A flat protein surface offers a binder no deep pocket to fill. The site considered here, on a bacterial ester cyclase, is mostly a face of β-sheet, with nonpolar side chains lying close to charged ones. The chemical problem is to cover the greasy surface closely while accommodating charges that are costly to strip of water. All structures and outcomes below come from computer prediction, and real binding may differ.

Target sequence: MGDVMDTSKAVIQRFNREVIENGDMAAFAELVAPDFVNHSAPPGVSPGPDGFAGFFTGMLHPALSDIRVHIHEQIEENGKVVTRKTIEATHTGAFFGQPASGKRIAIHAMDIVVVRDGKYAEHWSCADLYGALAQIRAA

Starting binder, a miniprotein of 84 residues: MDLREIEVFDDDGRRVAVLVADLERNRVVRQRPAPGLRIASAAAFRFRDGDRPRYIVMMNLLDDDGELVLTIRSIDENIRVRPL

Predicted complex (target, then binder):
Amino acid sequence: MGDVMDTSKAVIQRFNREVIENGDMAAFAELVAPDFVNHSAPPGVSPGPDGFAGFFTGMLHPALSDIRVHIHEQIEENGKVVTRKTIEATHTGAFFGQPASGKRIAIHAMDIVVVRDGKYAEHWSCADLYGALAQIRAA
Amino acid sequence: MDLREIEVFDDDGRRVAVLVADLERNRVVRQRPAPGLRIASAAAFRFRDGDRPRYIVMMNLLDDDGELVLTIRSIDENIRVRPL
């Protein structure tokens, strides 16, 4: 019983390392359920796995290099896990209208993931984009 | 039915929003931003961490011009939760 709760946190830690840090989209396919729903998908973006994958391949990884994820805290109840984290990266491509700056930036984020049968089933997130853009724009 | 009123504060202690949430269904039912702000998104959750409840608020706030000016990522801090 305790192993199931640790397994949910471990799935999320693996996703942050293999997908977010390393850009491994084969790991994405393994770790994300086909019926996955992103409750935080932007308007006009599919809330399913393809929309979620497209955030990484189409936005995050083209814009940011040398990505390191620092997980600060995780709280779990029955396969639902909140993760408070910082995504640290070098700004090497276009990012929300800002051309590459070469700066090292920190994006403070929180997500909630429902892990079901060892896979991402549901996802909510909030990231401090305002703070990240302020870092890019600073003189 | 577990409706809670959640007051949300910035790091300076200013109240930036009041939410009413159904924490059994993880749904914000009603939301009232402080003057000069608009809520672009809000989510509220209750987690059990052992015997202790932990309250999670995620919120994006815009100014009157529609610019993102504040992001709330709270685990218990900067919020006050009470029964409605």

The binder faces the site with three of its own strands. Each variant is built on the best design so far, initially this starting sequence, and compared with it.

## Arg48Phe

Binder Arg48 rests against the target's Glu77. With Arg48Phe, predicted affinity decreases. The phenylalanine still touches Glu77, and its backbone forms a hydrogen bond to it, but a nonpolar ring is probably a poorer neighbor for a carboxylate than a positive side chain. Arginine stays.

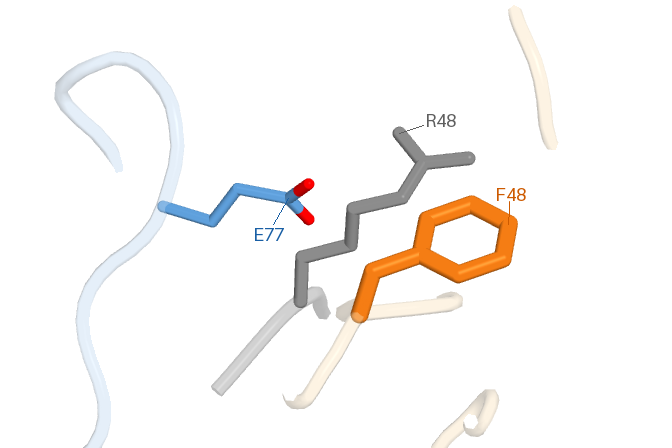
Arg48Phe beside target Glu77, with the old side chain in gray, the new one in orange and the target in blue. These views use one predicted model apiece and draw its polar contacts as dashes; the text counts only contacts that most of the models share.

## Ile56Phe

Ile56, on the binder's central contact strand, touches target Val82. Ile56Phe is predicted to weaken binding. The ring additionally reaches target Ile75 and Met110, while binder Phe47 loses target Glu76 and binder Arg73 loses target Cys126. The extra bulk may disturb the surrounding fit, and the mutation is dropped.

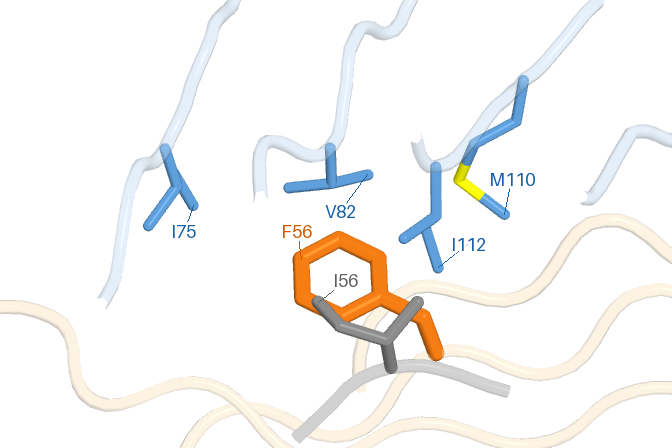
Ile56Phe with target Ile75, Val82, Met110 and Ile112.

## Arg54Tyr and Thr71Val

Binder Arg54 forms a salt bridge with target Glu73 and lies against target Ile75, while binder Thr71 touches target Asp128. Together, Arg54Tyr and Thr71Val are predicted to impair binding severely. The tyrosine only grazes Ile75, and the valine scarcely meets target residues 126 to 128. Losing the salt bridge is a plausible cause, though the two effects cannot be separated. Neither mutation is kept.

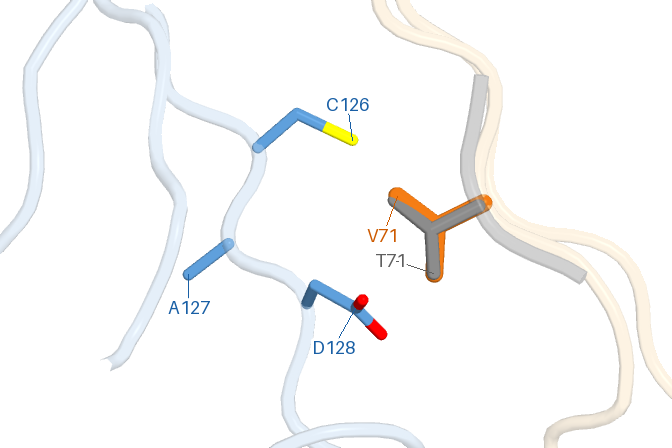
Thr71Val with target Cys126, Ala127 and Asp128.

## Phe47Leu

Binder Phe47 spreads across the target's Ile75, Glu76, Lys80, Val81, Val82 and Ile112. The Phe47Leu variant is predicted to bind more weakly. Leucine touches only Glu77 and Val82, suggesting that it is too small to cover this broad patch. Phenylalanine remains.

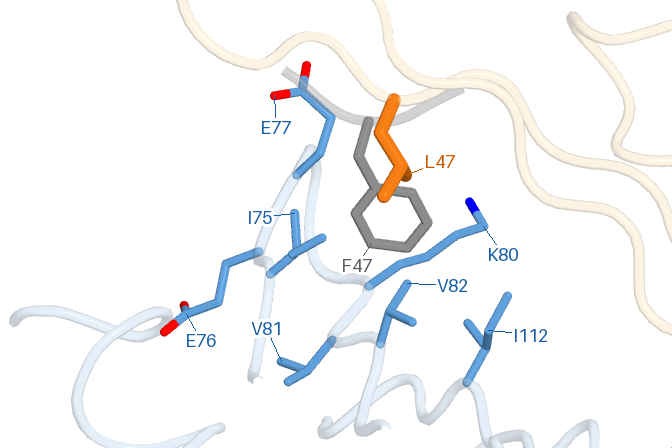
Phe47Leu with target Ile75, Glu76, Glu77, Lys80, Val81, Val82 and Ile112.

## Phe45Met and Arg73Phe

Binder Phe45 sits against target Ile112 and Trp124, and binder Arg73 lies along target His108, Ala109, Met110 and Cys126. Combining Phe45Met with Arg73Phe lowers predicted affinity sharply. Methionine retains Ile112 but loses Trp124, whereas the new ring at 73 keeps the arginine's partners and adds Ala127 and Asp128. The lost aromatic pairing may matter, but either mutation could be responsible, and both are discarded.

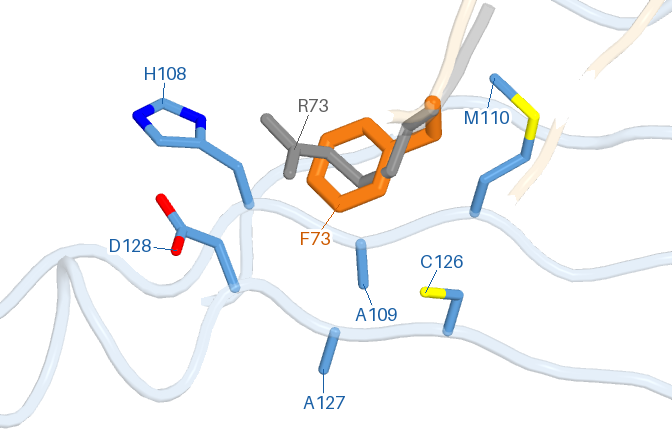
Arg73Phe with target His108, Ala109, Met110, Cys126, Ala127 and Asp128.

## Phe47Tyr and Thr71Leu

Phe47Tyr adds a hydroxyl to the binder ring covering the patch around target Val82, and Thr71Leu replaces a polar neighbor of target Asp128. The pair is predicted to destabilize the complex greatly. Leucine still meets Asp128, but tyrosine retains only target Ile75. The binder shifts, parting its Phe45 from target Trp124 and breaking its Arg54 salt bridge. These losses probably contribute, and the pair is set aside.

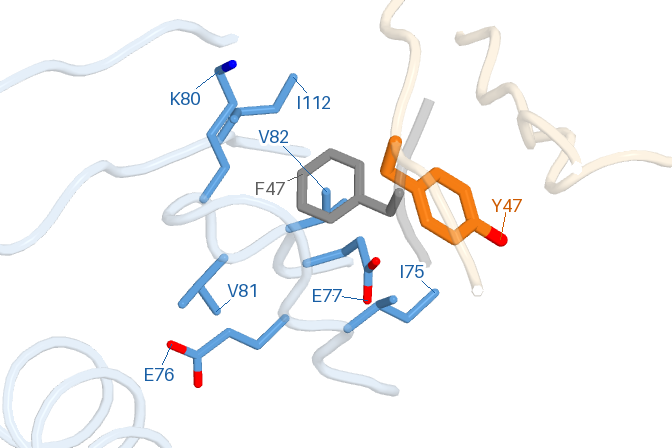
Phe47Tyr, from the double variant, with target Ile75, Glu76, Glu77, Lys80, Val81, Val82 and Ile112.

## Ile56Trp

Ile56Trp puts the largest aromatic side chain where the binder's isoleucine touches target Val82. The variant is predicted to bind far more weakly. Tryptophan reaches target Glu73, Ile75, Val82, Arg84 and Met110, but the binder moves. Although its Glu24 and Asn26 gain contact with target Lys80, its Phe45 leaves Trp124 and its Phe47 leaves Glu76 and Lys80. As with phenylalanine, bulk here seems to come at the neighbors' expense. Isoleucine stays.

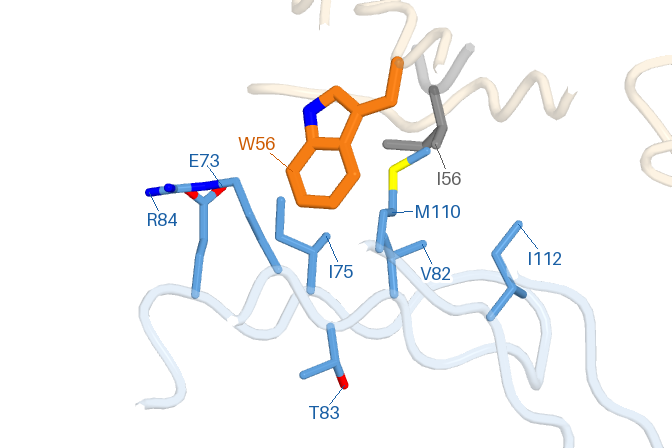
Ile56Trp with target Glu73, Ile75, Val82, Arg84, Met110 and Ile112.

## Phe47Tyr alone

Phe47Tyr is now the only mutation, again altering the ring that spans target Ile75, Val82 and their neighbors. It is predicted to impair binding. Tyrosine touches just Ile75 and Glu77 on the target, perhaps because its hydroxyl resists burial, and a new hydrogen bond from binder Asn60 to the backbone of target Ser125 does not compensate. The mutation is dropped. The larger loss in the double variant suggests that Thr71Leu adds a penalty there.

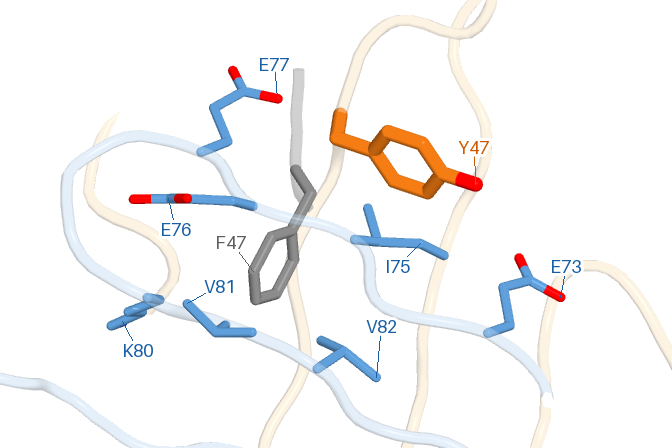
Phe47Tyr with target Glu73, Ile75, Glu76, Glu77, Lys80, Val81 and Val82.

## Asn26Asp

Binder Asn26, on a strand outside the main contact area, only brushes target Lys80. Asn26Asp is predicted to strengthen binding. Aspartate forms a salt bridge with the lysine, and the likely advantage is a complementary charge with almost no change in shape. This variant becomes the best design so far.

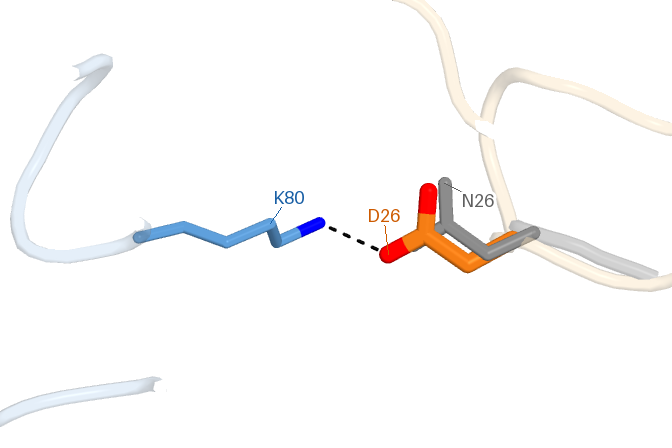
Asn26Asp with target Lys80.

## Ala43Asp

Binder Ala43, on the same strand as Phe45, makes marginal contact with target Trp124. With Ala43Asp, predicted affinity increases. Aspartate settles against the tryptophan, and elsewhere binder Arg73 gains target Asp128 while binder Met58 loses target Ile112. Its longer reach may help, although the contacts show no specific role for the charge. Asp43 is carried forward alongside Asp26.

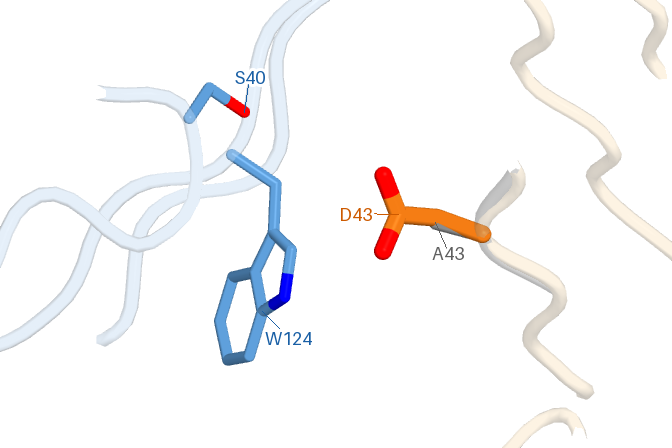
Ala43Asp with target Ser40 and Trp124.

## Arg80Val

The binder's Arg80 has no consistent contact with the target. Arg80Val leaves predicted affinity essentially unchanged. Valine is equally out of touch, which probably explains why removing a charge matters so little. The mutation is not adopted.

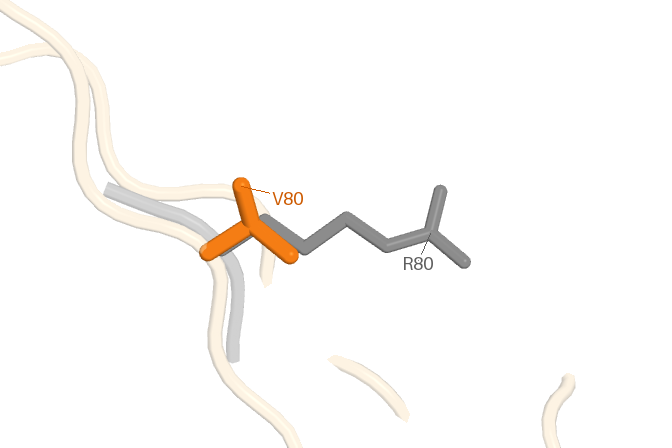
Arg80Val, with no target residue near enough to draw.

## Tyr55Phe

Binder Tyr55 lies between the interface residues Arg54 and Ile56 but has no lasting target contact. The Tyr55Phe variant is predicted to bind about as well as the best design so far. Phenylalanine makes no contact either, as expected if this side chain points away, since neighbors in a strand alternate faces. Tyrosine is retained.

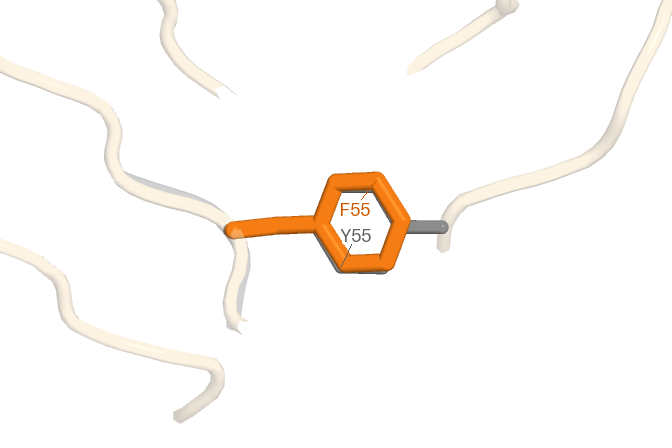
Tyr55Phe, with no target residue within drawing range.

## Phe45Leu

Phe45Leu substitutes a branched chain for the binder ring that meets target Ile112 and Trp124. It is predicted to weaken binding substantially. Leucine keeps both partners, but binder Phe47 slips off target Val81 and Ile112, and binder Arg54 loses its salt bridge. The ring may therefore help seat the wider interface, and it stays.

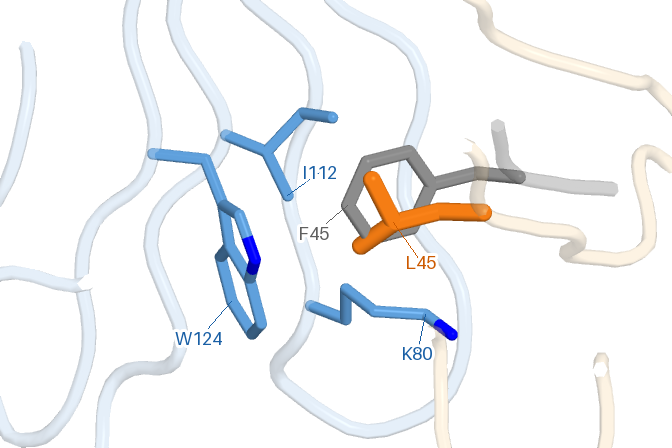
Phe45Leu with target Lys80, Ile112 and Trp124.

## Phe45Ile

Phe45Ile places a β-branched side chain at the same contact with target Ile112 and Trp124. Predicted affinity falls steeply. Isoleucine touches Trp124 and Lys80 but misses Ile112, and binder Phe47 again loses target Val81 and Ile112. Hydrophobicity alone appears insufficient without the ring's size and flat shape. This mutation is also dropped.

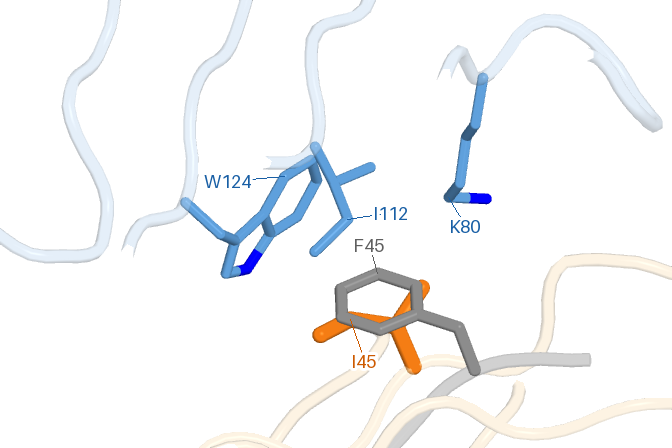
Phe45Ile with target Lys80, Ile112 and Trp124.

## Asp43Gly

Asp43Gly removes the binder side chain that rests on target Trp124. The mutation is predicted to destabilize the complex. Glycine makes no steady contact, and target Asp128 loses a hydrogen bond with binder Thr71 and a salt bridge with binder Arg73. Taken with the alanine result, this suggests value in reaching Trp124, though glycine may also loosen the strand. Aspartate is kept.

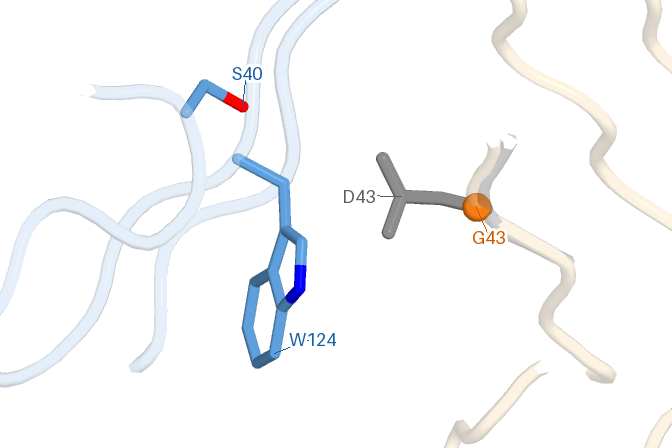
Asp43Gly with target Ser40 and Trp124.

## Met58Ile and Arg73Leu

Binder Met58 touches target Met110, Trp124, Ser125 and Cys126. Binder Arg73 lies on target His108, Ala109, Met110 and Cys126 and forms a salt bridge with Asp128. With Met58Ile and Arg73Leu, the binder is predicted to bind more tightly. The new side chains keep those partners except Asp128, which also loses its hydrogen bond to binder Thr71. Compact nonpolar residues may cover this surface with less cost in flexibility and desolvation, but neither can be credited individually. Both join the best design so far.

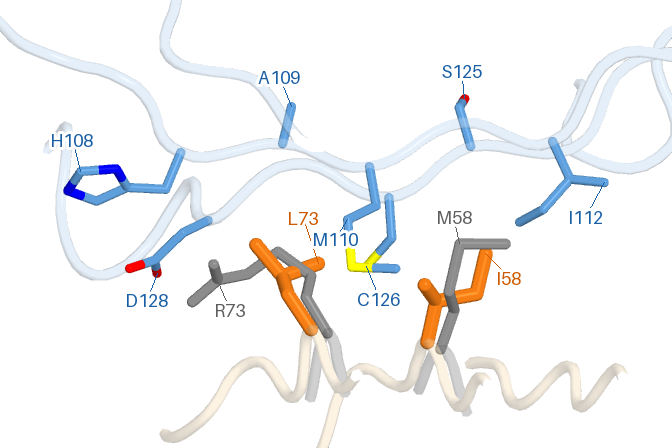
Met58Ile and Arg73Leu with target His108, Ala109, Met110, Ile112, Ser125, Cys126 and Asp128.

## Phe45Glu

Phe45Glu introduces a charge where the binder's ring contacts target Ile112 and Trp124. It is predicted to impair binding heavily. Glutamate forms a salt bridge with target Lys80 but abandons both nonpolar partners, and binder Asp43 loses Trp124 too. An ion pair seems a poor exchange for that packing, so phenylalanine remains.

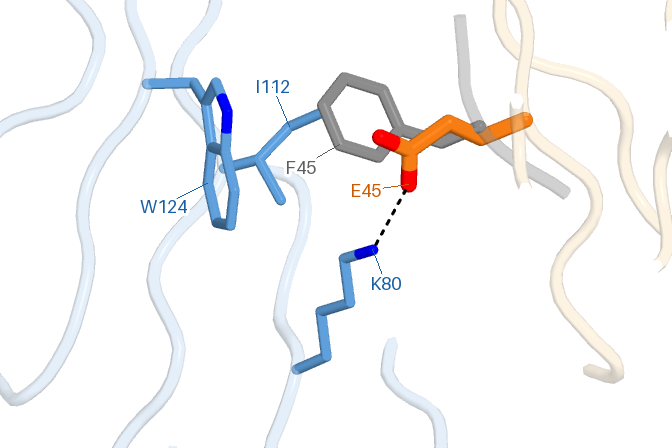
Phe45Glu with target Lys80, Ile112 and Trp124.

## What the target asks of a binder

The best design overall carries Asn26Asp, Ala43Asp, Met58Ile and Arg73Leu. It is predicted to bind far more tightly than the starting design, and its interface is modelled with confidence.

Final sequence: MDLREIEVFDDDGRRVAVLVADLERDRVVRQRPAPGLRIASADAFRFRDGDRPRYIVIMNLLDDDGELVLTILSIDENIRVRPL

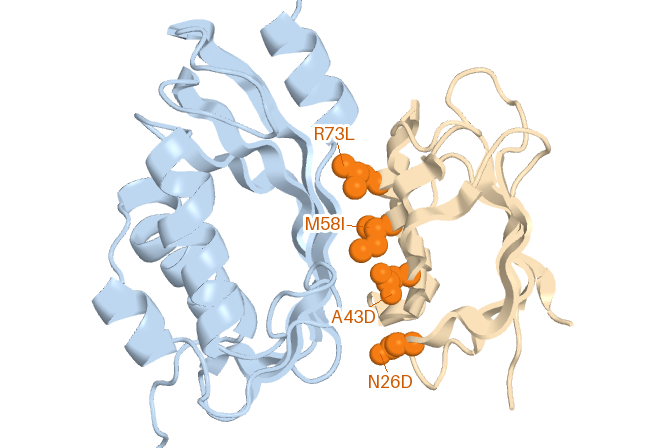
The final complex, with the target in pale blue, the binder in pale orange and the side chains that differ from the start as orange spheres.

The predictions favor a closely fitted nonpolar center. Phenylalanine is preferred at binder position 45, against target Ile112 and Trp124, and at 47, over the patch around target Val82. Beside them, branched aliphatic residues suit the sheet: isoleucine at 56 and, tested only as a pair, isoleucine at 58 and leucine at 73 around target Met110 and Cys126. Binder Ile75 and Leu68 also contribute contacts, the latter to target Leu129 and Tyr130, but neither is varied.

At the rim, the predictions favor binder Asp26 opposite target Lys80, Arg48 beside Glu77, and Asp43 reaching Trp124. The binder's Arg54 pairs with target Glu73 and its Thr71 touches Asp128, although neither is tested alone. The mutations at binder positions 55 and 80 make little difference.

The changes to avoid, according to the predictions, are replacing either phenylalanine, putting a large ring at 56, trading the charge at 48 for a ring, and removing the side chain at 43. A new contact or salt bridge appears worthwhile only when the nonpolar center stays seated.